Student: What catches my eye at this site is a tryptophan, a broad aromatic side chain on a helix of the target, with both greasy and charged neighbors. The target is mycothiol acetyltransferase, from the Terrabacteria group, and the binder is a nanobody. Here are the two chains, each numbered straight through from its first residue.

Target: MASLPLRPARVTDPAEVECLYDICLRTGADGGDATARYRDPRLLGEVYLGAYLALEPDLAFVVDDGTGAVGYVIGTADTREFEARSEREWWPALRERYPLDSFPEGSEDHGLVAQIHSRGPAEQAVVDLYPAHLHVDLLPQAQGGGNGRRLLETLFDALRERGVPGVHLGVSETNASAIGFYEHLGFERLAVPQGYVLGLKL
Starting binder: QVQLQESGGGLVQAGGSLRLSCAASGSINSIYAMGWYRQAPGKEREFVAAIIRSGYADYADSVKGRFTISRDNAKNTVYLQMNSLKPEDTAVYYCAVIKLRGPIKVYWGQGTQVTVSS

Predicted structure:
Amino acid sequence: MASLPLRPARVTDPAEVECLYDICLRTGADGGDATARYRDPRLLGEVYLGAYLALEPDLAFVVDDGTGAVGYVIGTADTREFEARSEREWWPALRERYPLDSFPEGSEDHGLVAQIHSRGPAEQAVVDLYPAHLHVDLLPQAQGGGNGRRLLETLFDALRERGVPGVHLGVSETNASAIGFYEHLGFERLAVPQGYVLGLKL
Amino acid sequence: QVQLQESGGGLVQAGGSLRLSCAASGSINSIYAMGWYRQAPGKEREFVAAIIRSGYADYADSVKGRFTISRDNAKNTVYLQMNSLKPEDTAVYYCAVIKLRGPIKVYWGQGTQVTVSS
């Protein structure tokens, strides 16, 4: 596993955007390939990726193995502002495209569609101290070599330049490997009513 | 189906300016990005500039500092202000629209001729 070239995401390049949607799908099962779980291969990216590329392009970075992007980090400097912009500019069109009955109840796709229709805001206590948030995904060939750490540190530097005091992320509580990785970087568990949320002061 | 209407091309002296515009109509929901490509005779089509909904813009190195792309999201219209034009900028300029909902789809305009004379 090698340290790979790191660069800004080419958010204006449709081939790269398609590649990032594919990375999102192929890492969407607690880091594993979620392709077999979903009938619609674009749906994960629509929920977890597309809005960040559209609304926060300056906070998108990739690692590239010479064939294209094989890992990315995305985020926002201001979660509340991002939530408000997404409700104006991202979610309405998806709600029209994906009515609640688009997929059978119990399917993985239905779970994502339910999230499209019922967006819960981040906890105020979290965003008061950790206003930014992020997602990071790497294909297996990009894992190791410090690439995840390098992507995160690049994002942290960009957030610090903007005066952002903290960043948070969500992770599955069953993903012990990811939790250990974030804790090694200095993230701490935050108290929230639901989910597993980690924060880092910047 | 997206329909694109380009305008603003023409003949101009080297050092001059032109402003291209491209209005998108039809199935314009979820337009992610709009941009411009160009193709000179005997050359392949090449990227010029593109802009996404947020106003983030990217440019080919050959036009940085001379061309400015902008977008009116309410009108689904993209503009290319071309300053300090050179004979090497002579090409057919194509408007491009990128939609991300479903398969990624690029829609192309018919092209508008820009000719820069010495």
């Amino acid at each position: 596993m090698a340290s790979l070239p790191l660069r800004p995401a080419r958010v204006t390049d449709p081939a790269e955007v398609e590649c990032l949607y594919d990375i999102c799908l192929r890492t969407g099962a607690d880091g594993g390939d979620a392709t077999a779980r979903y009938r619609d291969p674009r749906l994960l990216g629509e929920v977890y990726l597309g809005a960040y590329l559209a609304l926060e392009p300056d906070l998108a970075f990739v690692v590239d193995d010479g064939t294209g992007a094989v890992g990315y980090v995305i985020g926002t400097a201001d979660t509340r502002e991002f939530e408000a912009r997404s409700e104006r500019e991202w979610w309405p069109a998806l709600r029209e495209r994906y009515p609640l009955d688009s997929f059978p109840e119990g399917s993985e796709d239905h779970g994502l569609v339910a999230q499209i229709h019922s967006r819960g805001p981040a906890e105020q206590a979290v965003v008061d101290l950790y206003p930014a948030h992020l997602h990071v995904d790497l294909l297996p060939q990009a894992q190791g070599g410090g690439n995840g750490r390098r992507l995160l540190e690049t994002l942290f530097d960009a957030l610090r330049e903007r005066g952002v005091p903290g960043v948070h992320l969500g992770v599955s509580e069953t993903n012990a490997s990811a939790i250990g990785f974030y804790e090694h970087l200095g993230f701490e568990r935050l108290a929230v009513p639901q989910g597993y949320v980690l924060g880092l002061k910047l | 189906q997206v329909q694109l209407q380009e305008s603003g091309g023409g003949l101009v002296q080297a050092g001059g300016s032109l402003r291209l515009s491209c209005a998108a109509s039809g199935s314009i929901n979820s337009i992610y990005a709009m941009g411009w490509y160009r193709q000179a005779p005997g050359k392949e089509r090449e990227f010029v500039a593109a802009i996404i909904r947020s106003g983030y813009a990217d440019y080919a190195d050959s036009v940085k500092g001379r061309f400015t792309i902008s977008r009116d999201n309410a009108k689904n219209t993209v503009y290319l202000q071309m300053n300090s034009l050179k004979p090497e900028d002579t090409a057919v300029y194509y408007c491009a629209v990128i939609k991300l909902r479903g398969p990624i789809k690029v829609y192309w305009g018919q092209g508008t001729q820009v000719t820069v004379s010495s």

Tutor: That tryptophan is the target's W90. Nothing here was measured: the structures are predicted, and every statement about binding is inferred from them.

In the starting model, three binder loops share the work. In CDR1, Y32 reaches the target's V11, V17, L53 and A54, and its side chain hydrogen-bonds to the backbone of V11. In CDR2, A50, I52, Y56 and D58 cover the target's T12, A54, P57 and nearby residues. In CDR3, R101 lies against W90 and L94, while L100, I104 and their neighbors meet the helices around P14, V17 and R42. This start is the first working design.

Student: Take CDR3 first. What does the substitution I104E do, trading a greasy side chain for an acidic one?

Tutor: It is disfavored by the calculation, so the working design stays as it is. I104 rests on the target's V17, E18 and R42, but E104 keeps no steady contact with the target. The binder's R101 gains a salt bridge with the target's E46, which doesn't make up the difference. A likely reason is that a charged side chain is a poor replacement for a greasy one beside V17.

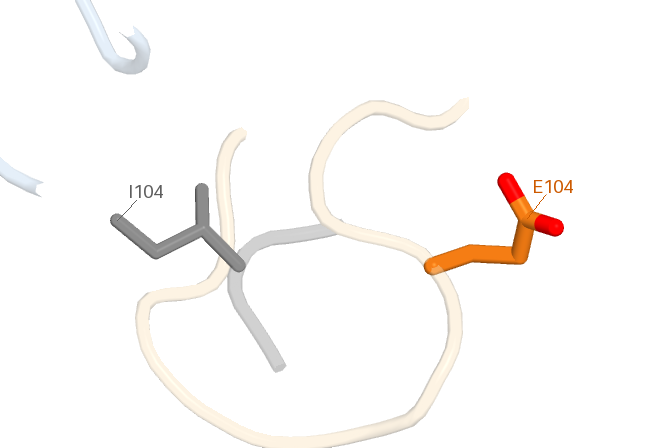
Close-up of I104E, with the old side chain in gray and the new one in orange; no target residue, which would be blue, is close enough to be drawn. Throughout, dashed lines are the polar contacts of just the one model drawn; the discussion ignores those that don't recur across predictions.

Student: Now CDR2. How does Y56Q fare, where a polar side chain without a ring replaces tyrosine?

Tutor: Computed binding goes down sharply, and the substitution is dropped. Y56 spreads over the target's V11, T12, P57 and D58. With Q56 the model doesn't settle on a trustworthy arrangement, so no new contacts can be read. Glutamine probably can't replace the broad surface of an aromatic ring.

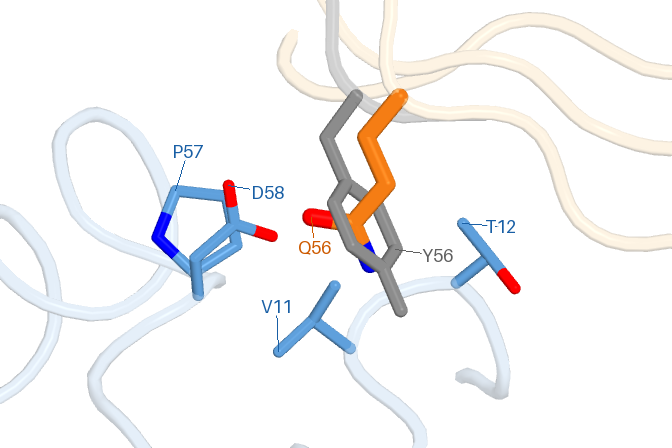
Close-up of Y56Q, with the target's V11, T12, P57 and D58.

Student: Also in CDR2, what about D58T? It removes a negative charge but keeps a small polar side chain.

Tutor: This one comes out ahead in the prediction and becomes the working design. The binder's D58 only touches the target's T12; T58 touches it too and adds a hydrogen bond. Other contacts shift as well: L100 now reaches W90, R101 meets E46, and Y56 lets go of T12. A small, uncharged polar residue seems to suit T12, though those wider shifts may contribute.

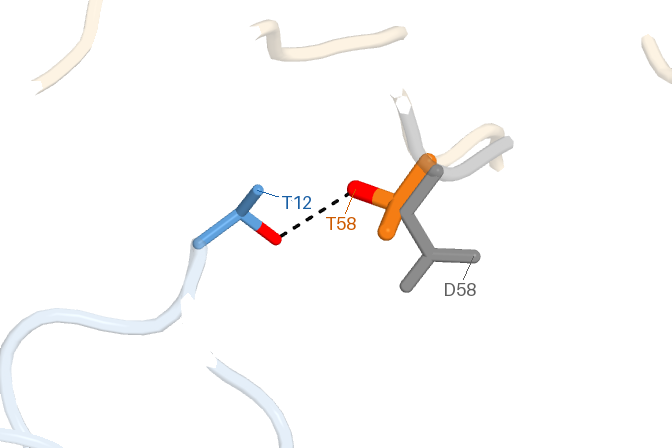
Close-up of D58T, with the target's T12.

Student: A50 is a small CDR2 residue. Is there room for A50E?

Tutor: Apparently not: predicted binding is much weaker, and the working design is unchanged. A50 sits against the target's T12, whereas E50 has no reliably modelled placement. Glutamate is both larger than alanine and charged, and either property could be the problem. This substitution can't separate them.

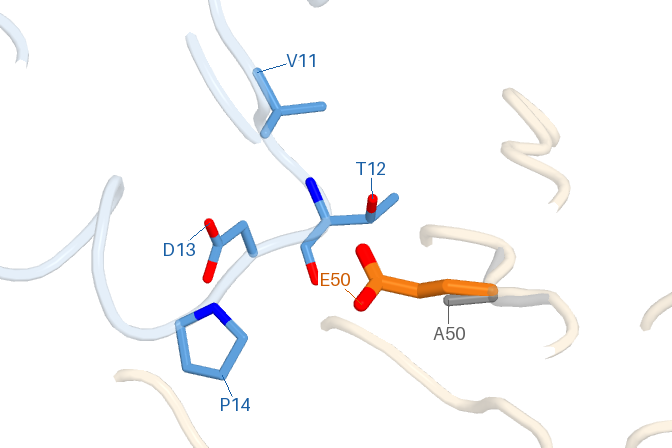
Close-up of A50E, with the target's V11, T12, D13 and P14.

Student: Back to the tryptophan. What happens with R101I in CDR3, which gives up a long, charged side chain for a shorter, greasy one?

Tutor: It is favored by the calculation and is carried forward. R101 has plenty to lose: its side chain hydrogen-bonds to the backbone of the target's E89 and W90, its own backbone bonds to E46, and it lies against E46, W90, A93 and L94. I101 gives up the hydrogen bonds and the contact with E46, but stays on W90, A93 and L94 and adds R97. The backbone of L100 also gains a hydrogen bond to R42. The likely reason is that a greasy side chain suits the largely greasy surface formed by W90, A93 and L94.

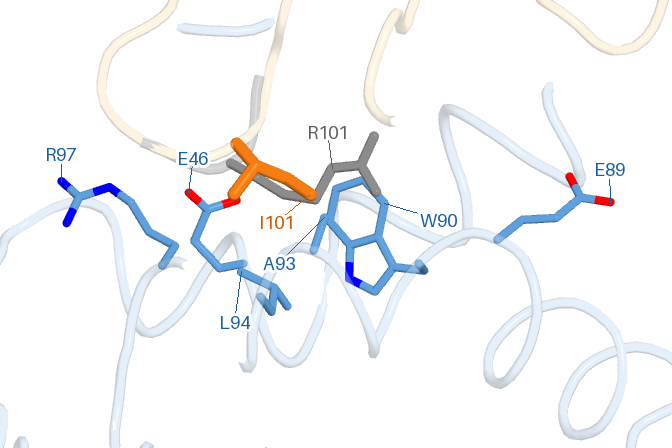
Close-up of R101I, with the target's E46, E89, W90, A93, L94 and R97.

Student: Let's return to position 56 in this new working design. Could Y56M work, being greasy and flexible but not aromatic?

Tutor: Predicted binding is weaker, so tyrosine stays. Y56 touches the target's V11, P57 and D58; M56 keeps the first two and loses D58. The binder's I52 picks up V11, without rescuing the result. Methionine's greasy character alone doesn't seem to replace the tyrosine ring.

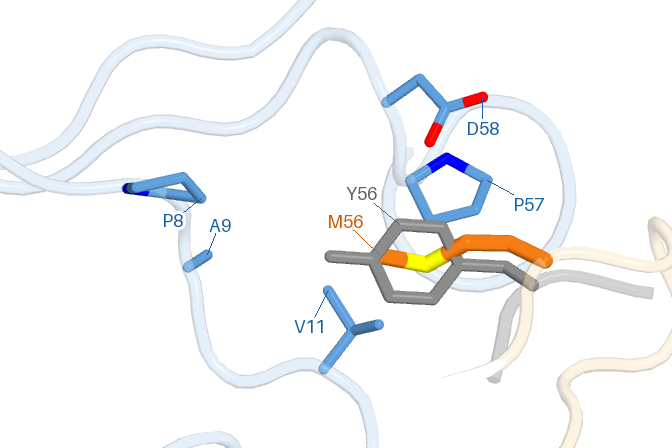
Close-up of Y56M, with the target's P8, A9, V11, P57 and D58.

Student: The target has an acidic residue there, D58. Does Y56K take advantage of it?

Tutor: It forms the expected salt bridge with the target's D58, yet the design comes out behind in the prediction and isn't kept. K56 still touches P57 but loses V11, which I52 again picks up. The new charge pairing evidently doesn't offset what goes with the tyrosine, perhaps because lysine has no broad ring to lay on this surface.

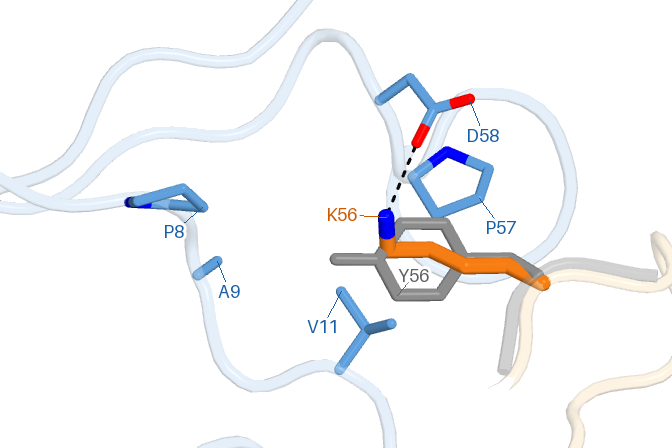
Close-up of Y56K, with the target's P8, A9, V11, P57 and D58.

Student: And Y56I, a compact, greasy side chain?

Tutor: Computed binding goes down by a large margin, and the working design stands. The model gives I56 no dependable position, so its contacts can't be compared with those of Y56. Like the other replacements at this position, isoleucine lacks the aromatic ring, which is the simplest shared explanation.

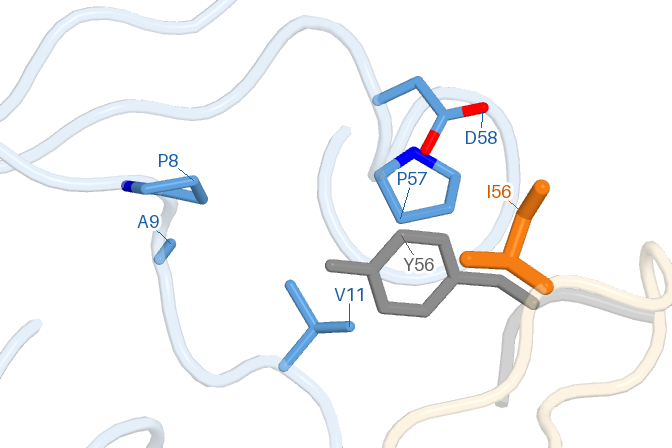
Close-up of Y56I, with the target's P8, A9, V11, P57 and D58.

Student: CDR1 has a tyrosine of its own. What does Y32M do?

Tutor: It is strongly disfavored by the calculation, so Y32 remains. Y32 touches V11, L53 and A54 on the target, and its side chain hydrogen-bonds to the backbone of V11. The prediction for M32 is too uncertain to show what replaces those contacts. Methionine is greasy but can't supply the hydrogen bond of tyrosine's hydroxyl, a plausible part of the loss.

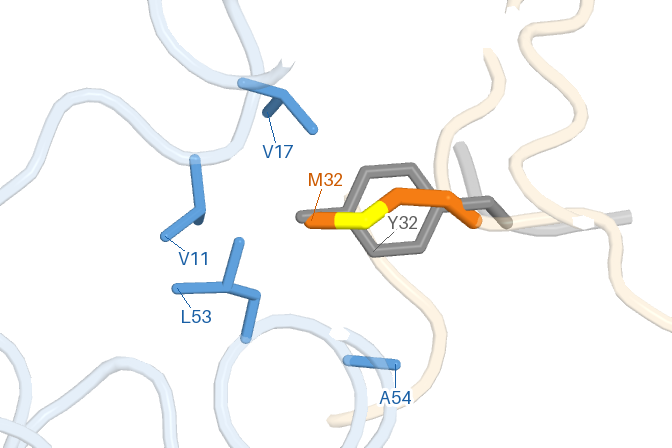
Close-up of Y32M, with the target's V11, V17, L53 and A54.

Student: In CDR3, L100 is next to the residue that changed to isoleucine. How about L100E?

Tutor: Predicted binding is far weaker, and leucine is retained. L100 lies among the target's V17, Y21 and W90, while its backbone hydrogen-bonds to R42. No placement of E100 can be trusted. A negative charge probably fits badly among those greasy and aromatic neighbors, even with the positively charged R42 nearby.

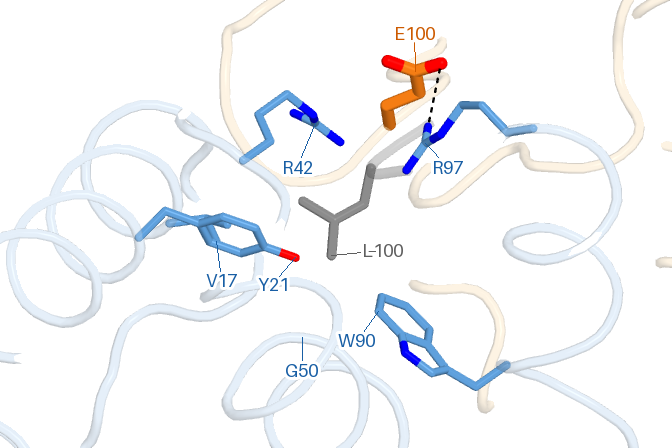
Close-up of L100E, with the target's V17, Y21, R42, G50, W90 and R97.

Student: Position 104 again, this time with I104P. Proline is uncharged, but its ring stiffens the chain. Which matters more?

Tutor: The design falls far behind in the prediction, so I104 stays. P104 still meets the target's E18 and R42 but loses V17, and L100 nearby loses W90. Glutamate at this position kept no steady contact at all, yet its setback was smaller, though it was judged against an earlier working design. Lost contacts may therefore not be the whole story; proline's rigidity may also disturb the loop.

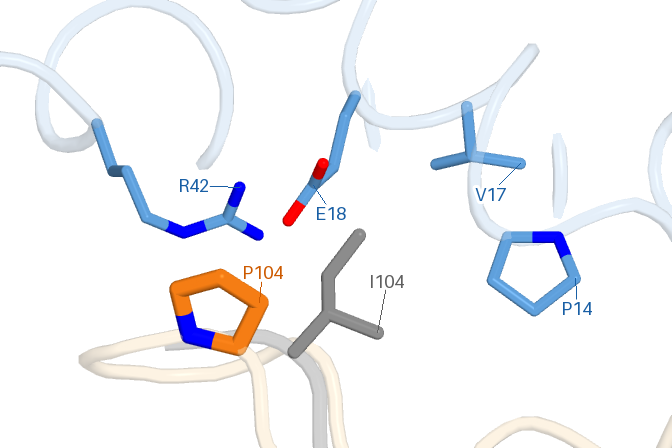
Close-up of I104P, with the target's P14, V17, E18 and R42.

Student: I52L in CDR2 is a much gentler substitution: same atoms, different branching. Does it register?

Tutor: It does: computed binding goes up, and L52 enters the working design. I52 touches the target's A54 and P57; L52 keeps P57 and exchanges A54 for T12. One contact replaces another, so the contacts alone don't explain the gain. Leucine's different shape may simply fit better here.

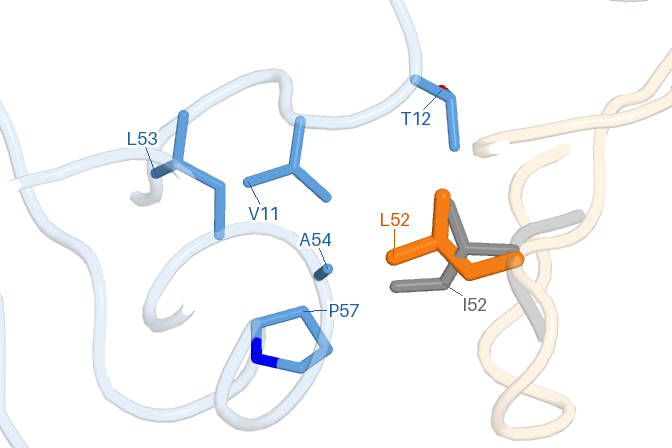
Close-up of I52L, with the target's V11, T12, L53, A54 and P57.

Student: What about P103G in CDR3, which replaces a stiff residue with the most flexible one?

Tutor: The calculation sees practically no difference, and P103 is kept. P103 only grazes the target's R42 and R97, and G103 only grazes R42 and E46. Nearby, I104 gains P14 while the backbone of G102 loses a hydrogen bond to R42. With so little contact at position 103 itself, a small effect is unsurprising.

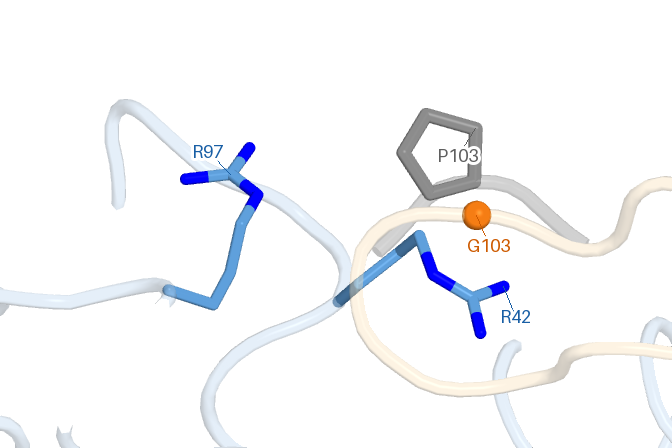
Close-up of P103G, with the target's R42 and R97.

Student: With two arginines nearby, does the negative charge in P103D help?

Tutor: Predicted binding is about level, so the working design doesn't change. D103 just skims R42, with no salt bridge modelled, and I104 again gains P14. An opposite charge in the neighborhood seems to bring little when the side chain hardly engages it.

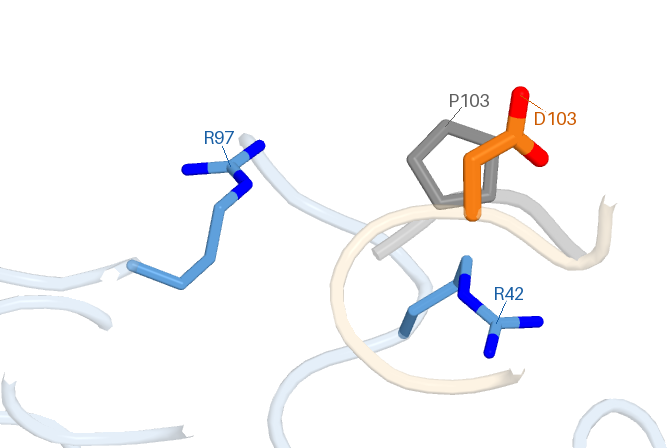
Close-up of P103D, with the target's R42 and R97.

Student: Now that position 52 is leucine, how does L52M compare? Methionine is longer and more flexible.

Tutor: It neither gains nor loses noticeably in the prediction, and L52 stays. M52 keeps T12 and P57 and adds V11 and A54, while Y32 gains V17. Those extra contacts bring no computed benefit, and the contacts don't say why. Both side chains are greasy and flexible, so the position may accept either.

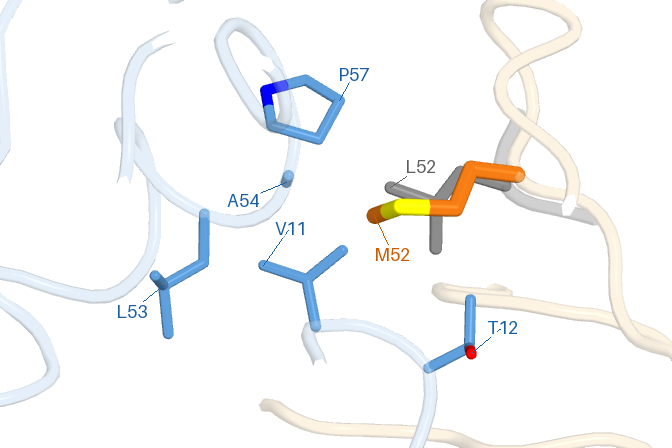
Close-up of L52M, with the target's V11, T12, L53, A54 and P57.

Student: R53K, also in CDR2, keeps the positive charge. Does the exact side chain matter?

Tutor: Not detectably: the two designs come out even in the prediction, and R53 remains. Either residue makes only slight contact with the target's E89. Keeping the same charge at a marginal position probably leaves little to change.

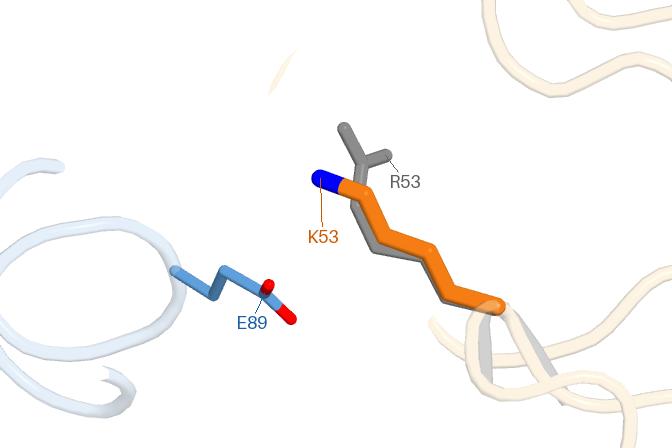
Close-up of R53K, with the target's E89.

Student: One more look at position 100. L100G removes the side chain without adding a charge. Is the backbone enough?

Tutor: No, computed binding goes down steeply, and the working design keeps L100. G100 retains the backbone hydrogen bond to R42 but loses V17, Y21 and W90. That points to the greasy side chain as an important part of this position's contribution.

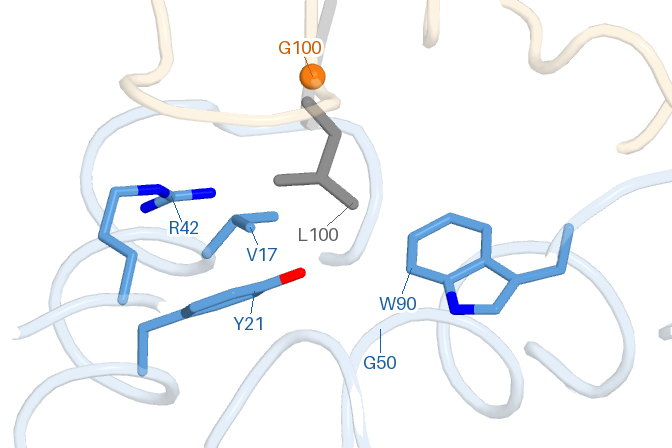
Close-up of L100G, with the target's V17, Y21, R42, G50 and W90.

Student: So which design is the overall best, and how does it compare with the start?

Tutor: It is the working design carrying D58T, R101I and I52L. Its predicted binding is far stronger than the start's, and its interface is modelled with confidence.

Final binder: QVQLQESGGGLVQAGGSLRLSCAASGSINSIYAMGWYRQAPGKEREFVAAILRSGYATYADSVKGRFTISRDNAKNTVYLQMNSLKPEDTAVYYCAVIKLIGPIKVYWGQGTQVTVSS

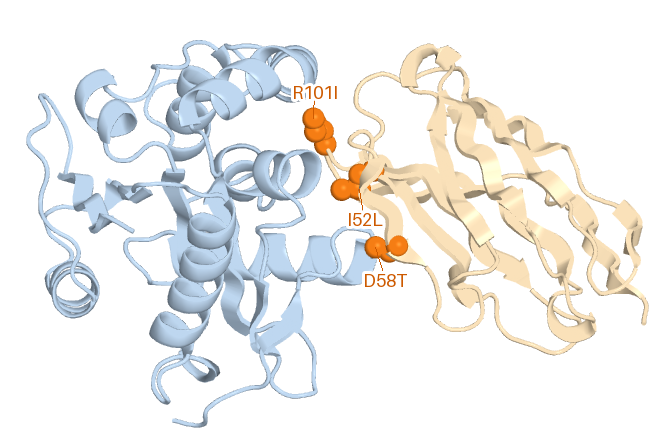
The whole final complex, with the target in pale blue, the binder in pale orange, and the side chains that differ from the start as orange spheres.

Student: What does this target want from a binder, then?

Tutor: The predictions favor greasy side chains in CDR3 facing the helices. Leucine at 100 sits among V17, Y21 and W90, and both glutamate and glycine there are costly. Isoleucine at 101 is preferred to arginine beside W90, A93 and L94. Isoleucine at 104 outperforms glutamate and proline, so avoid charge or a rigid ring there.

Around V11 and P57, they favor tyrosine at 56: glutamine, methionine, lysine and isoleucine all fall behind. Tyrosine at 32 also looks important, though only methionine was compared with it.

Near T12, threonine is preferred to aspartate at 58, and leucine to isoleucine at 52, where methionine does about as well as leucine. Position 50 favors small alanine over glutamate, with size and charge still tangled together.

Positions 53 and 103 tolerate the substitutions examined, so they offer little leverage on this evidence. The final model also shows N29, I98, G102 and V106 touching the target, but with no substitutions there, their importance remains open.